# Mutating a minibinder against an actinomycete polyketide cyclase-like protein

The target is an Actinomycetes protein annotated as a polyketide cyclase/dehydrase/lipid transport protein; the sequence used may be one domain of it. Its binding site spans helices, strands and loops, mixing hydrophobic side chains with lysines and arginines.

Target sequence: MVEARAQQTMACEPEEFLEFVLDVERYSQVDDKLGNFDWVRRDGNRVEFKFHPGMPGIPSPSPKLVPTMVAEAVLTPGKRVDVGLAPLPKSKLWHRLMTFNASFACEPVDNGTLVTRTMTIEPARAFRWLLNPILRRKLQPNIESEVENARTYIAEHGLSHPEPRTTD

Starting minibinder, 63 residues: MFFNPAPLFMAAAAIEALRRYKKNGNFSIEFDDEDEEEIELTEEELEEFVKYAIKMLLHFLNQ

The predicted pose of the binder on its target:
């Protein structure tokens, strides 16, 4: 099991941040690391989304050979969002290959929201010899970058939809 | 969440595909959409899949 954890103070309220990360299409613009979403579905505090496991800048093969992934984000209001693979029977192949758990936990502080991003990945035993060394090197810097990009985005753009102000 | 685990998943999937091919003489892909069925790959398609997975992994390692 490989775990990464990073913290940043976000210039927003806890619920604003949590709703931002639930809006997976908007949040994905912050780091531009996901491919296109096939669909996003929300039911109350639960968001389910399907996407291609591609990378920008790599030509896709025949469409038959680009399997999709289905993930689930679950909101605990005011506290956290937890993300993982969608429950079985969805993502059956991916569930067999590795366990993936991620979260955003929020704590209100004087100057905003302290967000803790945690990600835990455990490859199936057959793949640990390859994937654990890569994860030990790559996971932590990627999570640190993700959280910093979110902080910068929020500082520059905000998360609310303010009314346009007329200057005169 | 927007750490993209796809290169890692694809690397694992490529190894699993090769293992199944060596054992059974075939490999099928399980899509994550509930409406999708397993699709059996030809040897040429398996090679293309493995090459794609390697390209994704190498790109990920060079970031």
């Amino acid at each position: 099991m490989v775990e990464a954890r990073a913290q940043q103070t976000m210039a927003c309220e806890p619920e604003e941040f949590l709703e931002f990360v639930l809006d997976v299409e908007r949040y994905s613009q912050v780091d531009d690391k996901l491919g296109n979403f096939d669909w996003v579905r929300r039911d109350g505090n639960r968001v389910e989304f399907k996407f291609h496991p591609g990378m920008p800048g790599i030509p896709s093969p025949s469409p038959k050979l680009v399997p999709t992934m289905v993930a689930e984000a679950v909101l605990t209001p005011g506290k956290r969002v937890d993300v993982g693979l969608a429950p079985l029977p969805k993502s059956k192949l991916w569930h067999r290959l590795m366990t993936f758990n991620a979260s955003f936990a929020c704590e209100p502080v004087d100057n905003g929201t302290l967000v803790t991003r945690t990600m835990t990945i455990e490859p199936a035993r057959a793949f640990r010899w390859l994937l654990n060394p890569i994860l030990r090197r790559k996971l932590q810097p990627n999570i640190e970058s993700e959280v910093e990009n979110a902080r910068t985005y929020i500082a520059e753009h905000g998360l609310s939809h303010p009314e346009p102000r007329t200057t005169d | 969440m927007f750490f993209n685990p796809a290169p890692l998943f694809m690397a694992a999937a490529a190894i699993e595909a090769l293992r199944r091919y060596k054992k059974n003489g075939n490999f099928s892909i399980e899509f994550d959409d509930e409406d999708e069925e397993e699709i059996e790959l030809t040897e040429e398609e398996l090679e293309e899949f493995v090459k794609y997975a390697i390209k994704m992994l190498l790109h990920f390692l060079n970031q």

All structures and binding effects here are computed predictions, and none has been measured. Each variant is built on and compared with the baseline, the best design up to that point. Mutated positions always belong to the binder.

## p.Phe9Met/p.Tyr52Phe

Predicted binding by this variant resembles that of the baseline, which stays. Met9 keeps phenylalanine's contacts with target Met69, Trp94 and Met98, though not Leu85. Phe52 still meets target Ile58 and Pro61, suggesting that the tyrosine hydroxyl adds little here.

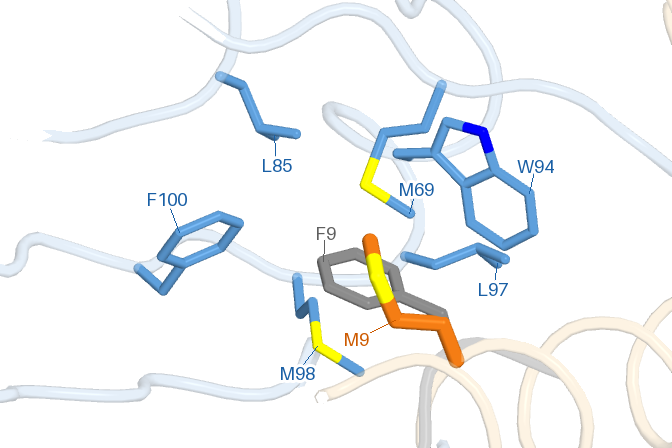
The p.Phe9Met mutation near target Met69, Trp94 and Met98, with the old side chain gray, the new one orange and target residues blue. These views use one predicted model apiece and draw its polar contacts as dashes; the text counts only contacts that most of the models share.

## p.Pro7Ala/p.Asp32Glu

With these mutations, the binder is expected to bind less tightly, so neither is kept. Ala7 only grazes target Met55, where proline rested. Glu32 retains target Ser91, adding a hydrogen bond to its backbone and contact with Lys90. The loss at position 7 may outweigh those gains.

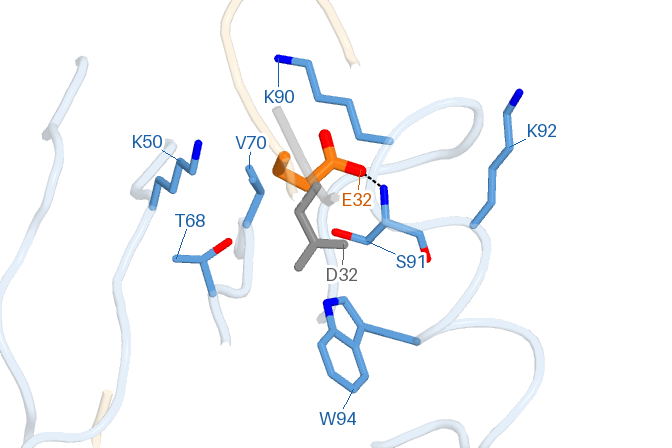
The p.Asp32Glu mutation near target Lys90, Ser91 and Lys92.

## p.Asp33Trp/p.Leu61Tyr

The modelled effect on binding is neutral, and the baseline stands. Trp33 trades a salt bridge with target Lys50 for hydrophobic contact with Leu93. Tyr61 preserves leucine's contacts and also reaches target Arg137. The gains and losses may cancel.

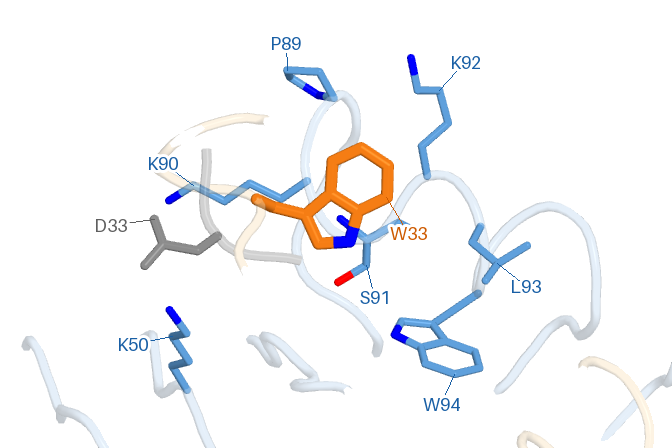
The p.Asp33Trp mutation near target Lys50 and Leu93.

## p.Ile15Val/p.Phe49Asp

This variant is predicted to be a far worse binder than the baseline and is dropped. It cannot be placed reliably, so its contacts are unknown. Ile15 originally touches target Phe127, while Phe49 covers Leu65 and Pro67. A charged aspartate probably suits that nonpolar patch poorly, although shortening Ile15 may contribute.

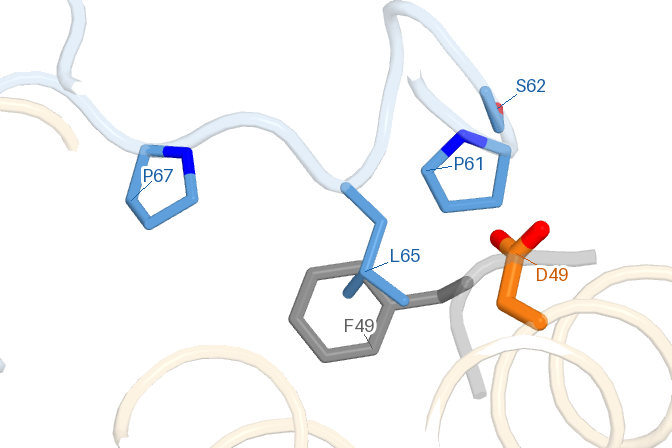
The p.Phe49Asp mutation near target Leu65 and Pro67.

## p.His59Pro/p.Phe60Val

Computed binding trails that of the baseline, which remains. His59 lies against target Met55 and Ile58, but proline only brushes Ile58. Val60 loses Met55 and the hydrogen bond to target Lys138, and scarcely reaches Ile134. Proline, lacking an amide hydrogen, may also disturb the binder's second helix.

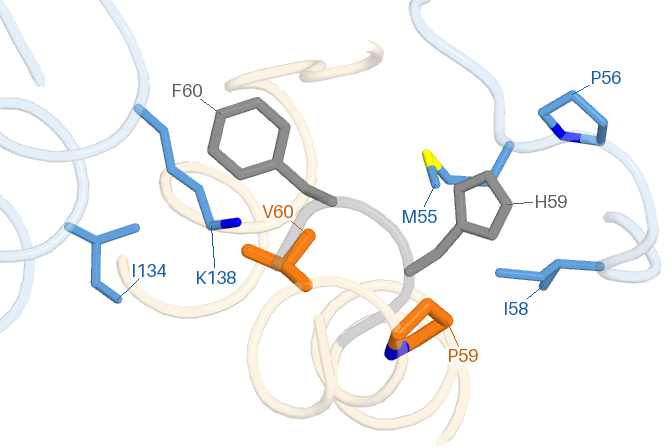
The p.His59Pro/p.Phe60Val mutations near target Met55, Ile58, Ile134 and Lys138.

## p.Asn4Glu/p.Phe49Val

The binder is expected to bind less tightly with this pair, which is discarded. No dependable pose emerges. Asn4 donates hydrogen bonds to the target backbone at Lys33 and Gly54, something a glutamate side chain cannot do. Valine may also be too short to replace Phe49.

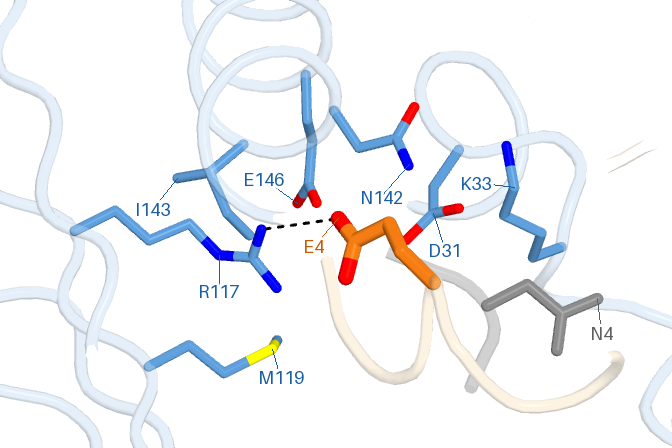
The p.Asn4Glu mutation near target Asp31, Lys33 and Glu146.

## p.Phe9Val/p.Phe49Val

The predicted effect is detrimental, so the baseline is unchanged. The pose is again uncertain. Both mutations shrink rings that meet hydrophobic target residues, including Trp94 for Phe9 and Leu65 for Phe49. Val49 recurs from the previous variant, which casts suspicion on it without isolating it.

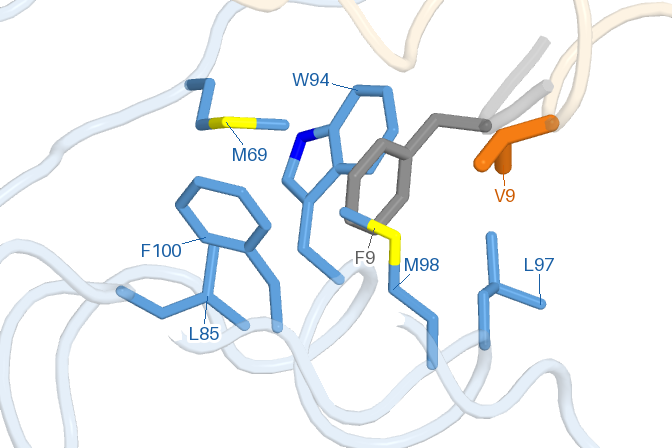
The p.Phe9Val mutation near target Met69, Trp94 and Met98.

## p.Phe2Lys/p.Asn4Ser

This variant is modelled as a worse binder than the baseline and is set aside. Lys2 leaves phenylalanine's partners, target Tyr27, Ser28 and Leu34, for Asp32 and Pro56. Ser4 loses asparagine's hydrogen bonds. Binder Phe3 also leaves target Met119, Ile121 and Ile143, suggesting that the whole N-terminus shifts.

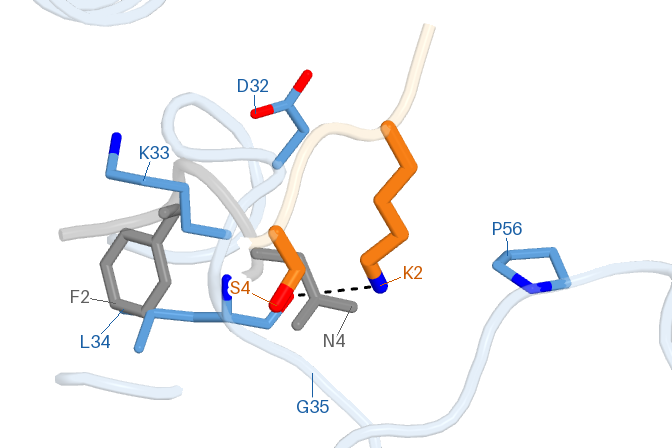
The p.Phe2Lys/p.Asn4Ser mutations near target Asp32, Lys33 and Pro56, with the old binder overlaid on the new pose.

## p.Phe2Lys/p.Gln63Asn

Predicted binding falls short of the baseline's, and the pair is dropped. Lys2 only skims target Asp31, Asp32 and Asn142, while Asn63 preserves the backbone hydrogen bond to target Lys138. Losing the ring at position 2 is therefore the likelier cause.

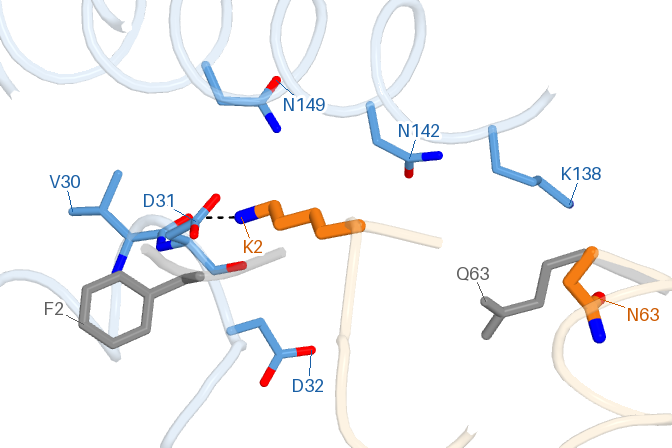
The p.Phe2Lys/p.Gln63Asn mutations near target Asp31, Asp32 and Lys138, with the old binder overlaid on the new pose.

## p.Phe31Tyr/p.Ile39Phe

With these mutations, the binder is expected to bind about as tightly, so the baseline holds. Tyr31 keeps target Pro67 and adds a hydrogen bond to the backbone of Lys64, a residue Phe39 touches as isoleucine did. Binder Glu48 loses its hydrogen bond to target Ser62, perhaps offsetting the gain.

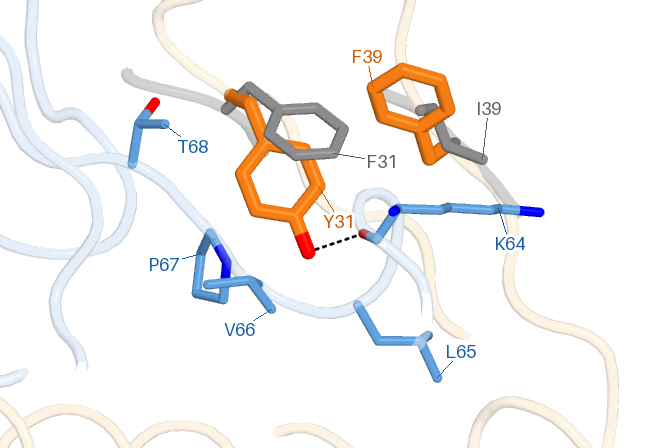
The p.Phe31Tyr/p.Ile39Phe mutations near target Lys64 and Pro67.

## p.Phe31Leu/p.Asp33Gly

The computed effect is favorable, and this variant becomes the baseline. Leu31 keeps target Pro67, adds Leu65 and forms a backbone hydrogen bond with Thr68. Gly33 gives up the salt bridge with target Lys50 but bonds backbone to backbone with Thr68 and Ser91. Together, the smaller residues seem to let the loop settle closer.

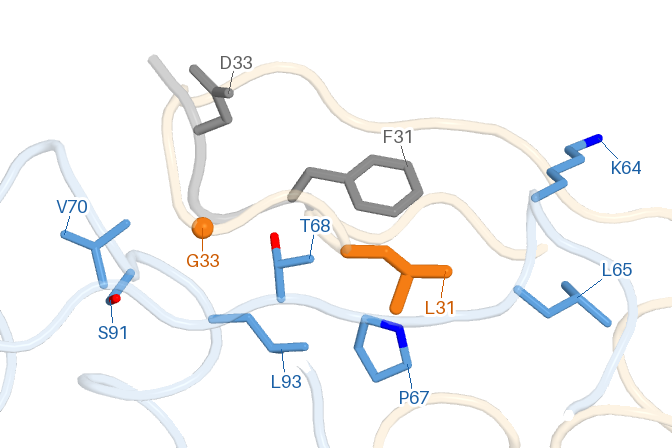
The p.Phe31Leu/p.Asp33Gly mutations near target Leu65, Pro67, Thr68 and Ser91.

## p.Met56Leu/p.Gln63Asn

This variant is predicted to be about as good a binder as the baseline and is not adopted. Leu56 keeps target Met55 and exchanges Gly54 for Pro53 and Ile58, apparently an even hydrophobic trade. Asn63 maintains the bond to target Lys138.

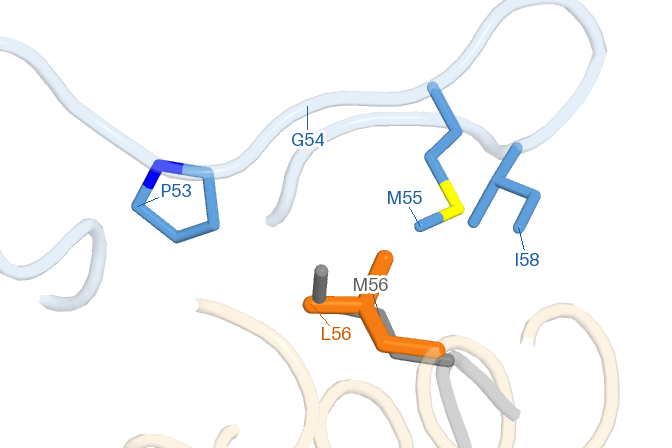
The p.Met56Leu mutation near target Pro53, Met55 and Ile58.

## p.Pro5Ile/p.Met56Leu

Modelled binding surpasses that of the baseline, and both mutations carry forward. Pro5 has no stable partner in the baseline, whereas Ile5 reaches the hydrophobic target residues Phe100, Met119 and Ile121. Leu56 meets target Met55 and Ile58 instead of Gly54 and Met55. Its previous pairing was neutral, so Ile5 is the likelier contributor, though it is never tested alone.

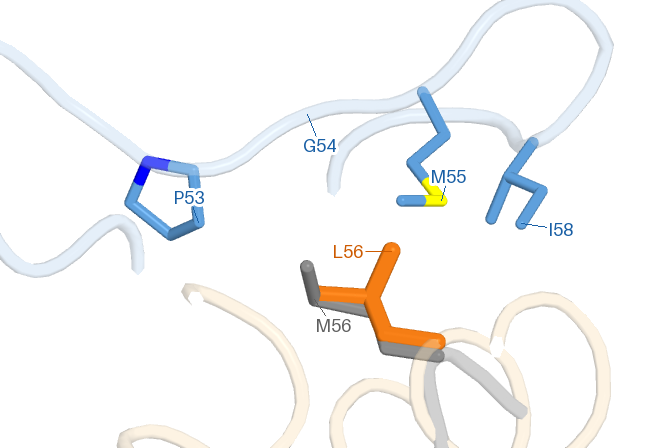
The p.Met56Leu mutation near target Gly54, Met55 and Ile58.

## p.Glu36Leu/p.Phe60Met

The binder is expected to bind less tightly with this pair, which is not kept. Leu36 retains target Pro89 and adds Lys92. Met60 only grazes target Met55 and Lys138, whereas phenylalanine rests against Ile134 and Lys138. As with valine, contact seems to be lost without anything replacing it.

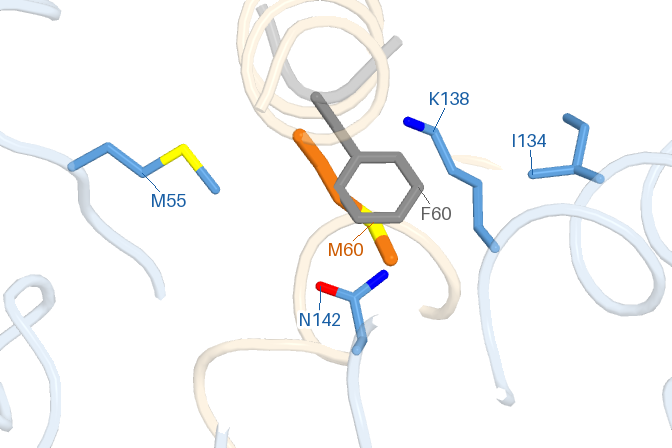
The p.Phe60Met mutation near target Met55, Ile134 and Lys138.

## p.Glu30Ser/p.Leu31Glu

The predicted effect is strongly detrimental, and the baseline stays. Ser30 loses glutamate's contact with target Lys92 and its salt bridge with Arg96. Glu31 abandons target Leu65 and Pro67 and the backbone bond with Thr68. Removing one charge and placing another by a nonpolar patch probably unseats the loop.

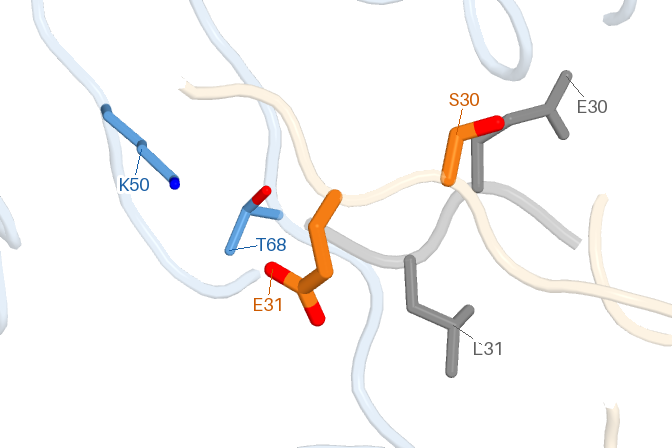
The p.Glu30Ser/p.Leu31Glu mutations near target Lys50 and Thr68, with the old binder overlaid on the new pose.

## p.Phe9Trp/p.Phe49Gln

This variant is computed to be a far worse binder than the baseline and is discarded. Trp9 keeps most of phenylalanine's partners, swapping target Phe100 for Leu85. Gln49 hydrogen-bonds to the backbone of target Leu65 but no longer covers that residue or Pro67, and binder Leu41 also loses Leu65. Uncovering this patch again looks costly, though tryptophan's bulk may contribute.

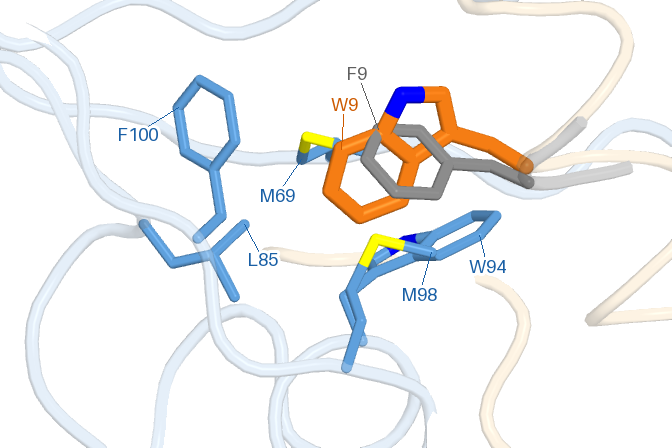
The p.Phe9Trp mutation near target Met69, Leu85, Trp94 and Met98.

## p.Pro7Ser/p.Phe60Glu

Predicted binding exceeds that of the baseline, making this the new baseline. Ser7 exchanges target Met55 for Pro53 and a hydrogen bond to the Gly54 backbone. Glu60 gives up target Ile134 but gains a salt bridge and a backbone hydrogen bond with Lys138. Unlike alanine at 7 or valine and methionine at 60, both supply new polar bonds, which may explain the gain.

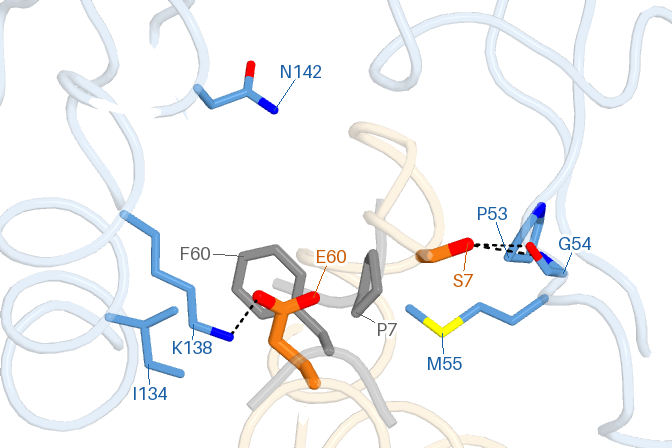
The p.Pro7Ser/p.Phe60Glu mutations near target Pro53, Gly54 and Lys138.

## p.Glu16Leu/p.Glu48Ala

With these mutations, the binder is expected to bind about as tightly, and the baseline is retained. Leu16 loses the salt bridge with target Arg96 and contact with Leu97. Ala48 loses target Pro61 and the hydrogen bonds to Ser62. Binder Glu30 now pairs with target Arg96, but the contacts do not fully explain this tolerance.

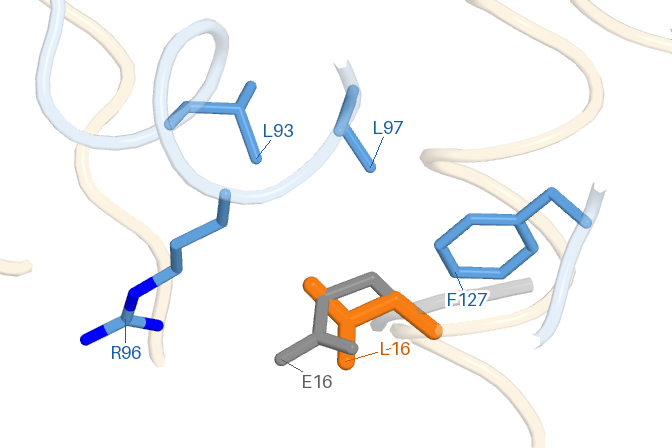
The p.Glu16Leu mutation near target Leu93, Arg96, Leu97 and Phe127.

## The resulting design

The best design carries p.Pro5Ile/p.Pro7Ser/p.Phe31Leu/p.Asp33Gly/p.Met56Leu/p.Phe60Glu. It is predicted to bind far better than the starting minibinder, with a confidently modelled interface.

Final sequence: MFFNIASLFMAAAAIEALRRYKKNGNFSIELDGEDEEEIELTEEELEEFVKYAIKLLLHELNQ

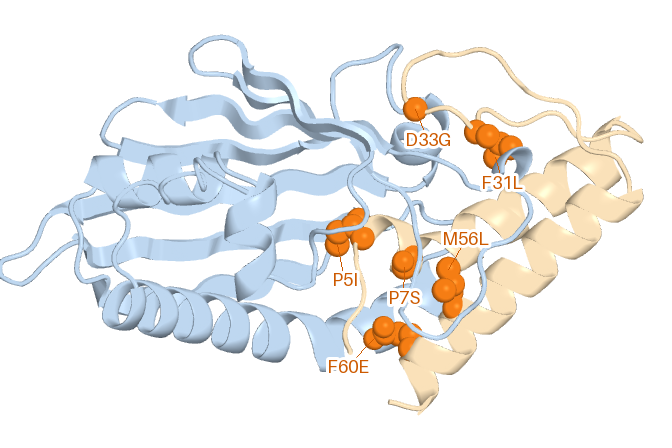
The final complex, with the target pale blue, the binder pale orange and side chains that differ from the start as orange spheres.

## What this target wants from a binder

The predictions favor a hydrophobic first helix, with binder Ile5 against target Met98 and Phe100, and phenylalanine or perhaps methionine at 9 near Trp94. They also favor covering target Leu65 and Pro67 with binder Leu31 and Phe49, and target Met55 and Ile58 with Leu56 and His59.

Polar groups are favored where they find a definite partner: binder Ser7 with the target Gly54 backbone, and Glu60 with target Lys138. Glycine at 33 appears to help the binder's loop bond with the target backbone at Thr68 and Ser91.

The predictions disfavor small or polar replacements for Phe49, glutamate at 31, lysine at 2, replacements for Asn4 and proline at 59. Because every mutation is tested in a pair, these single-position preferences remain inferences.